# Fitting a helical minibinder to UlaG

How can a small protein cover exposed oily side chains when charged ones lie all around them? That is the problem posed by this site on UlaG, an L-ascorbate metabolism protein of the beta-lactamase superfamily from Hyphomicrobiales. A helix bearing leucines and aromatic residues sits beside loops that mix hydrophobic side chains with arginines and aspartates.

Target sequence: MRGRLFPEGRFMRFLSRANPYHSGPVSDHFDGRRFFNPDGHGPGGLGALLRWRFKHKRAQWPDHFPGLPTDRPPARVSGGAARLSFVGHASFLLQTGGLNILLDPLWSERCSPFDNVGPKRRNAPGIAFDDLPAIDVVCVSHSHYDHMDASTLKRLHARFSPRFLTPLGNDALIRGFCPSAKVEAHDWLARVPLNGDVALTFEPTHHWGARGVFDRSMTLWASFAFETPAGFIYYVGDSGFFGGANYRAARQRHGPAKLAVLPIGAYAPRFFMAPQHQDPDEAVRAARFLEAELSIGSHWGTFQLTDEPIDEPPARLSAALARWSVAPERFIAGRPGLAVSLPHAIDAPLPEPLAATPETTARAVHETGEEASD

The starting binder has 64 residues and three helices: SKREEVKAVARLIILRAEQDVAEGIADNAEELFRMTAKFVRLALELYEKTGSTDLLDDYYNLKI

Folding the sequences together gives this model.
Amino acid sequence: MRGRLFPEGRFMRFLSRANPYHSGPVSDHFDGRRFFNPDGHGPGGLGALLRWRFKHKRAQWPDHFPGLPTDRPPARVSGGAARLSFVGHASFLLQTGGLNILLDPLWSERCSPFDNVGPKRRNAPGIAFDDLPAIDVVCVSHSHYDHMDASTLKRLHARFSPRFLTPLGNDALIRGFCPSAKVEAHDWLARVPLNGDVALTFEPTHHWGARGVFDRSMTLWASFAFETPAGFIYYVGDSGFFGGANYRAARQRHGPAKLAVLPIGAYAPRFFMAPQHQDPDEAVRAARFLEAELSIGSHWGTFQLTDEPIDEPPARLSAALARWSVAPERFIAGRPGLAVSLPHAIDAPLPEPLAATPETTARAVHETGEEASD
Amino acid sequence: SKREEVKAVARLIILRAEQDVAEGIADNAEELFRMTAKFVRLALELYEKTGSTDLLDDYYNLKI
């Protein structure tokens, strides 16, 4: 008999609190209370955060970092085309197969449970809320405040009554915000047809979720793989690199990506952030593992979450593109207001698929320049 | 108000230290509580002197 024995993993747990969001069966990524990555690391604790804040310096961001002119998306996109519009940070509008799909929508000024404390946006959303077309589907990748914004979800529900799609347990949170909402929760590798032309697969990713002190990893996290008439479109949300294992698996399941949305910010300092957030060099390797024809860099330039300067992610991206032989037009550091369409012709050749070797996989996080002071 | 929110975040940081000890994440509970008290004092002093919540924003930014 197991008794009080909890599954071992990156989460150090011997707690009595039940999961208030999900009561499904134990699996290779759920222990009955908390979700976990089989091959990954759990989030850092407060002690590591305090060592970070006492030992590391944070770059000062300007109060405002302008995006592009705001986008005015068309009512719909159909046929063999797709259109992706960058709202900012991790928020995107995907239009394909006659569907309008919002990803991790956030229109609030802060990604916070509070109005006056928490990270403040440094640019306006790339689409004015009133310029949104009719929204059919809202996908929320995980429960962190910079991806699941209660105020924005209430506004979207009131105006559009869309389907909400989210990984396990997040449906309880979304129904708490919007009691009458149509919310579906799905496990990793579930394939969900959205209409006759578009389907969504919930992809494993190396991350976590929480809304407060007591609910760490009590809701699941995922990336989104879209089968569309324009091809395979991959939205990562947030992920540590973890040797690129999830990217190689997604490539194997779905074929080459026509378009990948890959995080390139929130990476410093590496000892704390690497298990949960890849850096620009890892993002370029991810794009190569996916054989992505076009990639958009997300998760930078809007909310200051970490120590890197606001303009470092695109500079490091540029260096990584050269290092890994990826033409610059194939990987754009996204700015709010950017819109791209598929098909998207690029004259430069696509590089050969990246092989998995020790040099192409993630190393342990102990090799950061600041780690020695701990 | 902003002041009430600042106090609420400070209490949440202290509660998180207690939770980390209870979950067995902290290597040294006494050291964690001491470091947490120091951090909270510094964050509140910064707020009182300047109105800045910079030290408090990182806690929610990281969703620890």
């Amino acid at each position: 008999m197991r008794g009080r024995l909890f599954p071992e993993g990156r989460f150090m747990r011997f707690l009595s609190r039940a999961n208030p969001y999900h009561s499904g069966p134990v699996s290779d990524h759920f222990d009955g209370r908390r979700f976990f990555n089989p091959d990954g690391h759990g989030p850092g604790g407060l002690g590591a955060l305090l060592r970070w804040r006492f030992k590391h310096k944070r770059a000062q961001w300007p109060d405002h970092f302008p995006g592009l002119p705001t986008d005015r998306p068309p009512a719909r996109v159909s046929g063999g085309a797709a259109r992706l519009s960058f709202v900012g940070h991790a928020s995107f509008l995907l239009q394909t197969g006659g569907l309008n799909i919002l990803l991790d929508p956030l229109w609030s000024e802060r990604c916070s449970p509070f109005d006056n404390v928490g990270p403040k946006r440094r640019n306006a959303p790339g689409i004015a809320f009133d310029d949104l077309p009719a929204i059919d589907v809202v996908c929320v990748s995980h429960s962190h405040y910079d991806h699941m914004d209660a105020s924005t979800l209430k506004r979207l529900h009131a105006r559009f009554s869309p389907r909400f799609l989210t990984p396990l347990g997040n449906d309880a949170l979304i129904r708490g915000f919007c009691p009458s909402a149509k919310v579906e929760a799905h496990d990793w590798l579930a394939r969900v047809p959205l209409n006759g032309d578009v389907a969504l697969t919930f992809e494993p990713t190396h991350h976590w979720g929480a809304r407060g002190v007591f609910d760490r990893s009590m809701t699941l996290w995922a990336s989104f793989a879209f089968e569309t008439p324009a091809g395979f479109i991959y939205y990562v949300g947030d992920s540590g690199f973890f040797g690129g294992a999830n990217y190689r698996a997604a490539r194997q399941r779905h074929g080459p990506a026509k378009l990948a949305v890959l995080p390139i910010g929130a990476y410093a300092p590496r000892f704390f952030m690497a298990p949960q957030h890849q850096d620009p060099d890892e993002a370029v390797r991810a794009a190569r593992f996916l054989e992505a024809e076009l990639s958009i860099g997300s998760h930078w330039g809007t909310f200051q979450l970490t120590d890197e300067p606001i303009d470092e992610p695109p500079a490091r991206l540029s260096a990584a593109l050269a290092r890994w032989s990826v033409a610059p037009e194939r990987f754009i550091a996204g700015r709010p207001g950017l819109a791209v369409s598929l098909p998207h012709a690029i004259d430069a050749p696509l590089p050969e698929p990246l092989a998995a070797t020790p040099e192409t996989t993630a190393r342990a996080v102990h090799e950061t320049g600041e780690e020695a002071s701990d | 108000s902003k002041r009430e929110e600042v106090k609420a975040v400070a209490r949440l940081i202290i509660l998180r230290a207690e939770q980390d000890v209870a979950e067995g994440i902290a290597d040294n509970a006494e050291e964690l509580f001491r470091m947490t008290a120091k951090f909270v004092r510094l964050a509140l002093e910064l707020y009182e002197k300047t109105g800045s919540t910079d030290l408090l924003d990182d806690y929610y930014n990281l969703k620890i």

Nothing here is measured; every structure and every effect on binding comes from a model. Each round changes the best design so far and is compared with it.

## Helices 1 and 2 around the target's Leu46

Does Arg16→Gln/Ala22→Lys, in helix 1, reduce the binder's affinity for the target?

Prediction: No, affinity seems to increase. The binder's Arg16 lies against the target's Leu46 and Val213, but also near the like charge of Arg216. Glutamine keeps the hydrophobic contacts without that charge, while Lys22 makes no lasting contact. Relief of repulsion is a plausible cause, although the substitutions are not separated and the binder's Asp20 and Glu23 lose their salt bridges to Arg216. Both substitutions are carried forward.

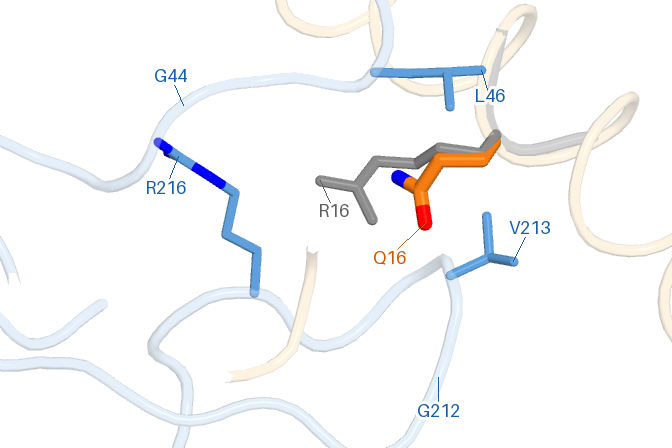
Arg16→Gln near the target's Leu46, Val213 and Arg216, with the old side chain gray, the new one orange and target residues blue. Throughout, dashed lines are the polar contacts of just the one model drawn; a bond that most other predictions lack is treated as absent in the text.

What verdict would you give Thr36→Ile, in helix 2?

Prediction: Unfavourable; binding goes down. Threonine only grazes the target's Leu46 and Leu50, and isoleucine settles against both. However, the binder's Ile13 loses Leu46, and its Met35 and Lys38 lose Phe54. The added bulk may disturb neighbouring packing, and Thr36 stays.

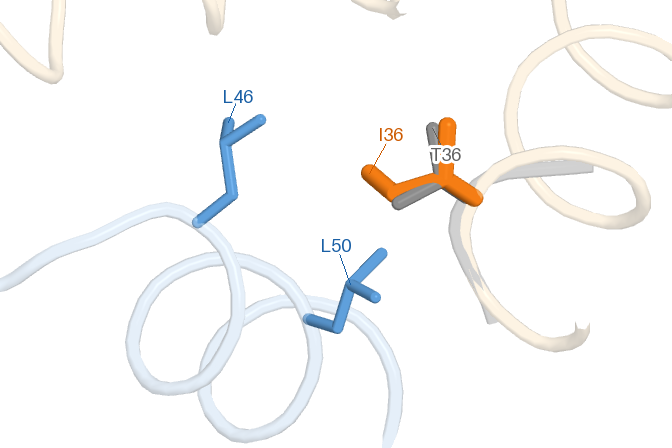
Thr36→Ile beside the target's Leu46 and Leu50.

Does Ala17→Pro/Lys63→Pro weaken or strengthen the association?

Prediction: It weakens it greatly. Pro17, in helix 1, meets the target's Leu46. In the binder's tail, Pro63 trades lysine's contact with Gly212 for a patch including Trp208, Phe272 and Met273. The whole binder shifts, and its Val9, Leu12 and Leu15 lose hydrophobic partners. Proline cannot donate a backbone hydrogen bond and may distort helix 1, but either substitution could be responsible. Neither is kept.

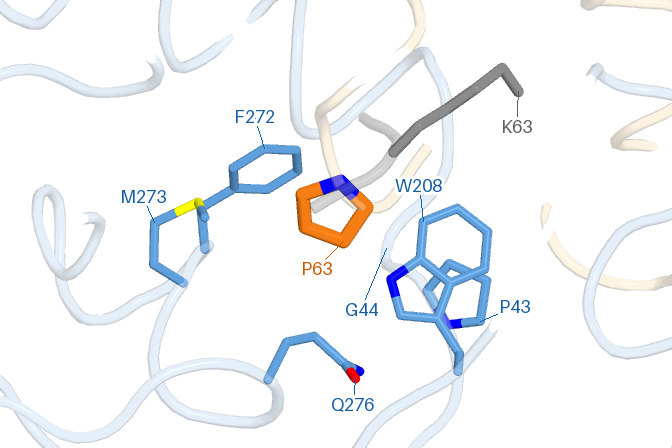
Lys63→Pro, with the old binder laid onto the new pose, near the target's Gly44, Trp208, Phe272 and Met273.

Does Leu32→Asn, in helix 2, reduce affinity?

Prediction: Yes, affinity seems to fall sharply. Leucine rests against the target's Leu46, whereas the polar asparagine finds no stable partner, and the binder's Met35 also loses Leu50. This single substitution suggests that Leu46 needs hydrophobic cover from here, so Leu32 stays.

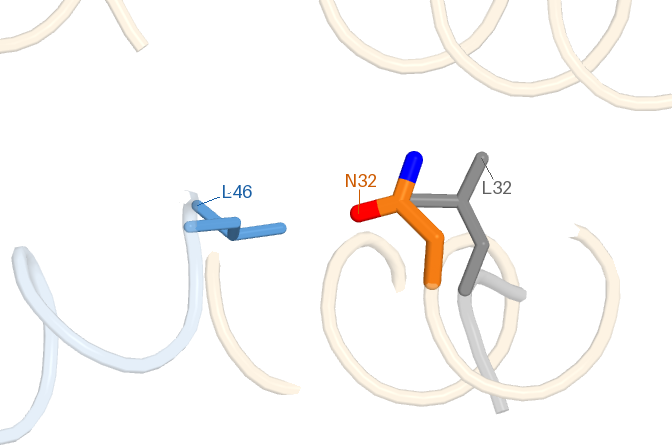
Leu32→Asn by the target's Leu46, with the old binder laid onto the new pose.

## Helices 1 and 3 around the target's Phe114

What verdict would you give Leu12→Tyr/Tyr59→Asn?

Prediction: Strongly unfavourable; binding goes far down, and the variant cannot be placed reliably on the target. Beforehand, Leu12 in helix 1 contacts the target's Phe114, while Tyr59 in helix 3 only brushes Leu49 and Val213. Tyrosine may crowd the interface, or asparagine may undermine the binder's own packing, but there are no dependable new contacts to judge by. Both are dropped.

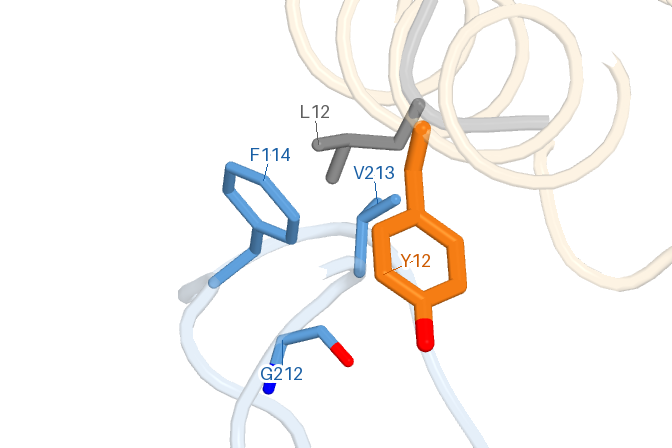
Leu12→Tyr, with the variant laid onto the earlier design's pose, near the target's Phe114, Gly212 and Val213.

Does Tyr60→Phe, in helix 3, weaken or strengthen the association?

Prediction: It strengthens it. Both rings lie against the target's Ser112, Pro113, Phe114 and Pro119. Phenylalanine gives up Tyr145 and reaches Gly118, while the binder's Asn61 gains a hydrogen bond to Arg58. Burying a hydroxyl without a partner is costly, so the plain ring probably suits this proline-lined surface better. Phe60 is carried forward.

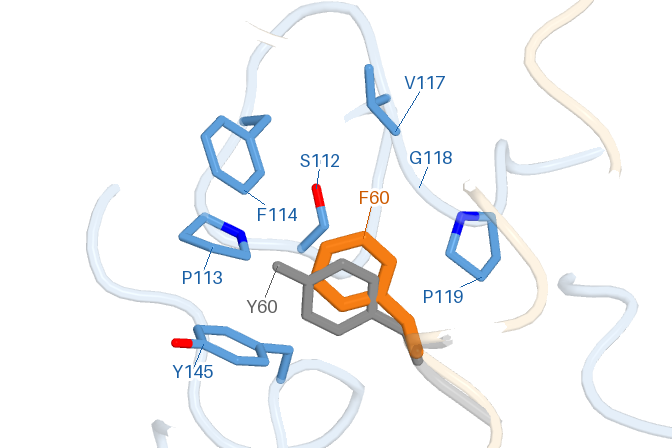
Tyr60→Phe among the target's Ser112, Pro113, Phe114, Gly118, Pro119 and Tyr145.

Does Glu5→Leu/Lys38→Met reduce affinity?

Prediction: Yes, affinity seems to decrease a great deal. Glu5, in helix 1, hydrogen-bonds to the target backbone at Asp115 and Asn116, despite Asp115's like charge. Leucine cannot make those bonds and retains only the contact with Phe114, which the binder's Ala8 loses. Met38, in helix 2, touches Phe54 as lysine does. The lost hydrogen bonds are the likelier cause, though the pairing leaves this unproven. Neither substitution is kept.

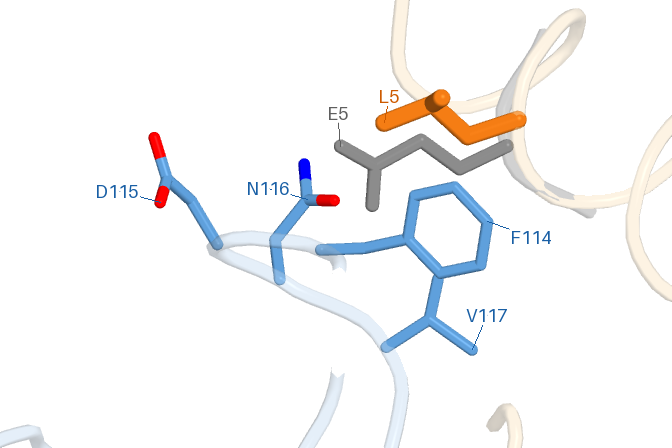
Glu5→Leu beside the target's Phe114, Asp115, Asn116 and Val117.

What verdict would you give Tyr59→Phe, in helix 3?

Prediction: Neutral; binding is flat. Tyrosine skims the target's Leu46, Leu49 and Val213, and phenylalanine sits more firmly on Leu46. The hydroxyl appears to matter little at this marginal contact, unlike at position 60. Tyr59 stays.

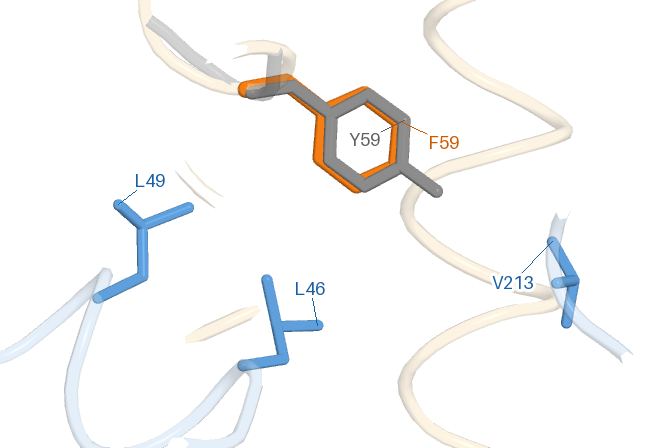
Tyr59→Phe near the target's Leu46, Leu49 and Val213.

## The binder's charged edges

Does Glu23→Ser, in helix 1, weaken or strengthen the association?

Prediction: It does neither. Glutamate forms salt bridges with the target's Arg33 and Arg34, while serine makes no persistent contact. Exposed charges are well solvated by water, which may explain why pairing them adds little. Glu23 stays.

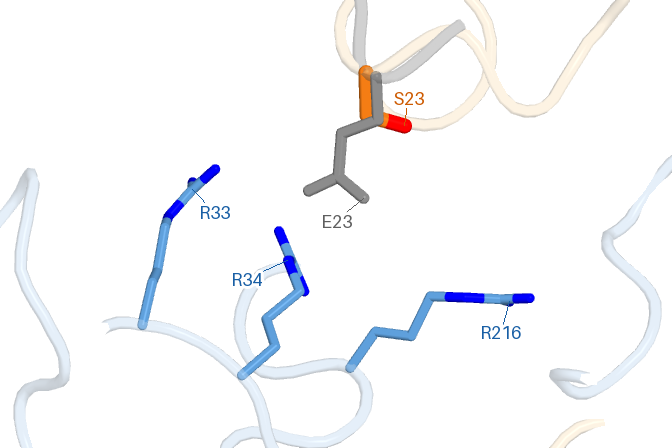
Glu23→Ser near the target's Arg33, Arg34 and Arg216.

Does Lys38→Glu, in helix 2, reduce affinity?

Prediction: No, affinity seems steady. Both side chains lie against the target's Phe54, presumably through their carbon stems, so the sign of the charge appears unimportant. Lys38 stays.

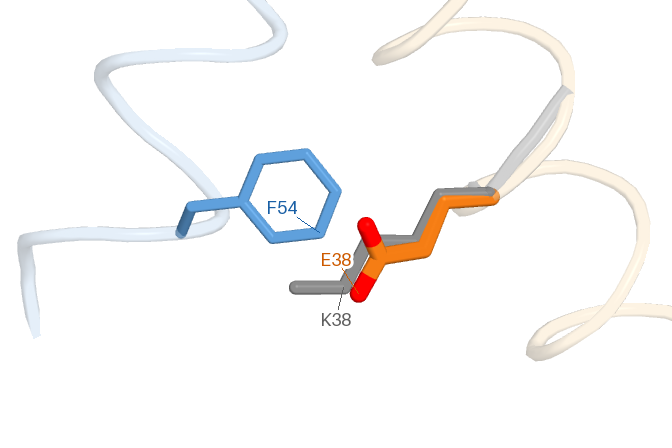
Lys38→Glu against the target's Phe54.

## The target's Phe114 loop and Leu46 helix

What verdict would you give Leu12→Trp/Leu32→Val?

Prediction: Strongly unfavourable; binding drops steeply. Trp12 keeps the target's Phe114 and adds Pro113 and Val213, but the shorter Val32 loses Leu46 and only grazes Gly47 and Leu50. The binder's Glu5, Gln19 and Asn61 also lose contacts. Uncovering Leu46 echoes the asparagine result, though crowding by tryptophan could contribute too. Both leucines stay.

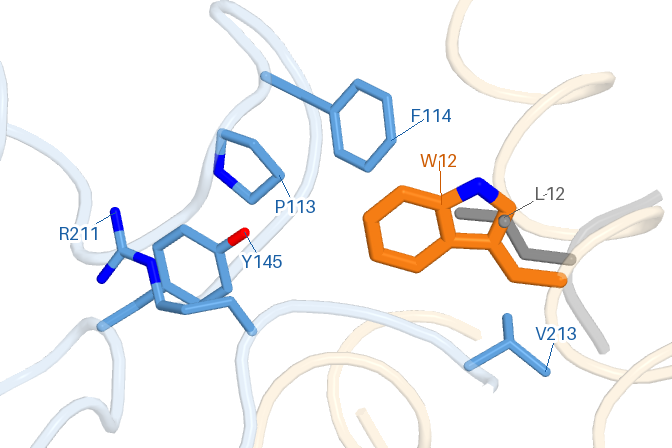
Leu12→Trp among the target's Pro113, Phe114, Tyr145, Arg211 and Val213.

Does Asp57→Gly, in helix 3, weaken or strengthen the association?

Prediction: Neither, to any clear degree. Aspartate's hydrogen bond to the backbone of the target's Gly118 disappears, and the binder's Phe60 loses Gly118 and Pro119. New hydrogen bonds from the binder's Glu5 and Thr53 to Asn116 may compensate. Asp57 stays.

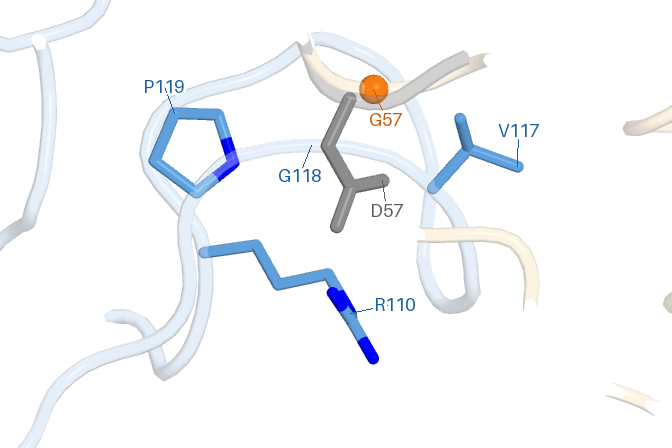
Asp57→Gly near the target's Val117, Gly118 and Pro119.

## The target's loop from Ala210 to Arg216

Does Lys63→Tyr, in the binder's tail, reduce affinity?

Prediction: No, affinity seems unchanged. Lysine lies along the target's Ala210, Arg211 and Gly212. Tyrosine swaps Arg211 for Tyr145 and hydrogen-bonds to the Gly212 backbone, but the binder's Ile64 loses its backbone bond to His277. The gains and losses may cancel, and Lys63 stays.

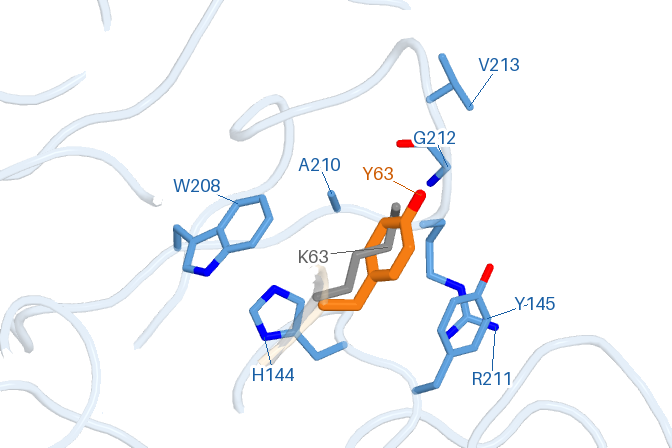
Lys63→Tyr near the target's Tyr145, Ala210, Arg211 and Gly212.

What verdict would you give Glu23→Ser/Ile25→Val?

Prediction: Neutral; binding holds level. Serine again gives up the salt bridges to the target's Arg33 and Arg34. Val25, in the loop after helix 1, touches Arg216 as isoleucine does, so the smaller side chain seems sufficient. Neither substitution is kept.

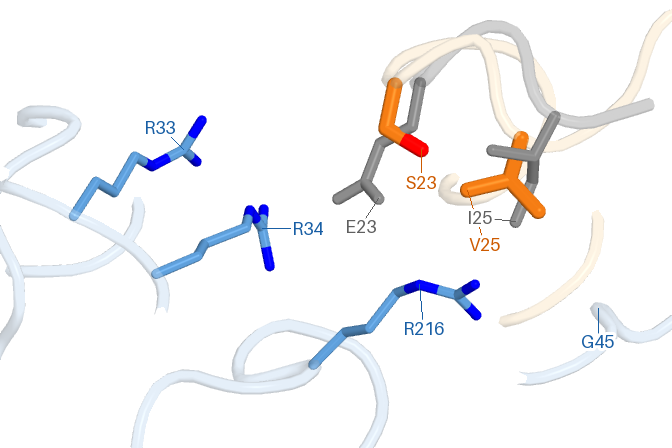
Glu23→Ser/Ile25→Val near the target's Arg33, Arg34 and Arg216.

Does Gln19→Phe, in helix 1, weaken or strengthen the association?

Prediction: It does neither. Glutamine already contacts the target's Val213 and Phe214, and phenylalanine meets the same residues. The contacts do not explain why a more hydrophobic side chain brings no gain. Gln19 stays.

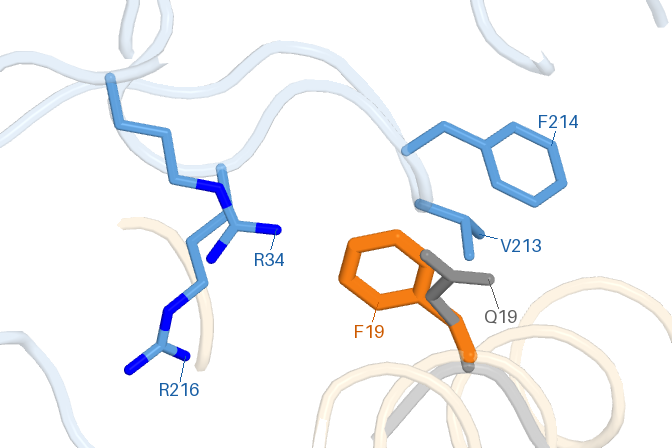
Gln19→Phe beside the target's Val213 and Phe214.

## What the target wants

The best design overall carries Arg16→Gln/Ala22→Lys/Tyr60→Phe. It is predicted to bind far better than the start, with a confidently modelled interface.

Final sequence: SKREEVKAVARLIILQAEQDVKEGIADNAEELFRMTAKFVRLALELYEKTGSTDLLDDYFNLKI

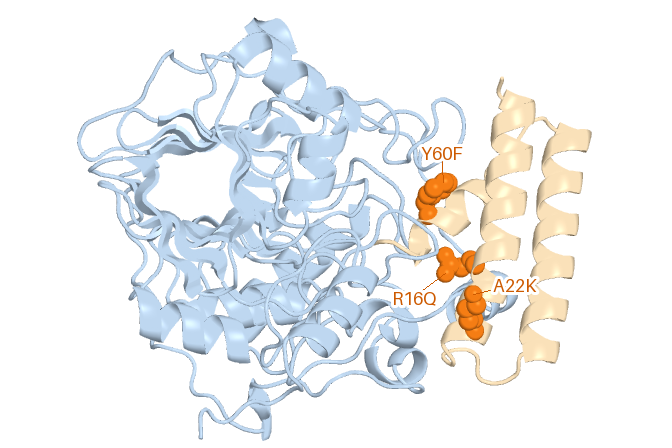
The final complex, with the target pale blue, the binder pale orange and the side chains that differ from the start as orange spheres.

The predictions favour hydrophobic cover for the target's Leu46 and Phe114. The clearest evidence is for the binder's Leu32 against Leu46 and a ring without a hydroxyl at position 60, against the Ser112–Pro119 loop. With less certainty, because they come from paired substitutions, they favour leucine at 12, neutral glutamine at 16 near the target's Arg216, and a hydrogen-bond acceptor such as glutamate at 5. The binder's Met35 and Phe39 cover the target's Leu50 and Phe54, but are never varied.

Binder positions 19, 23, 25, 38, 57, 59 and 63 each tolerate a substitution with no predicted gain. The predictions argue against a short polar residue at 32 and isoleucine at 36 and, more tentatively, against large aromatics at 12 and the prolines at 17 and 63. Above all, they disfavour buying a new contact at the cost of existing hydrophobic packing.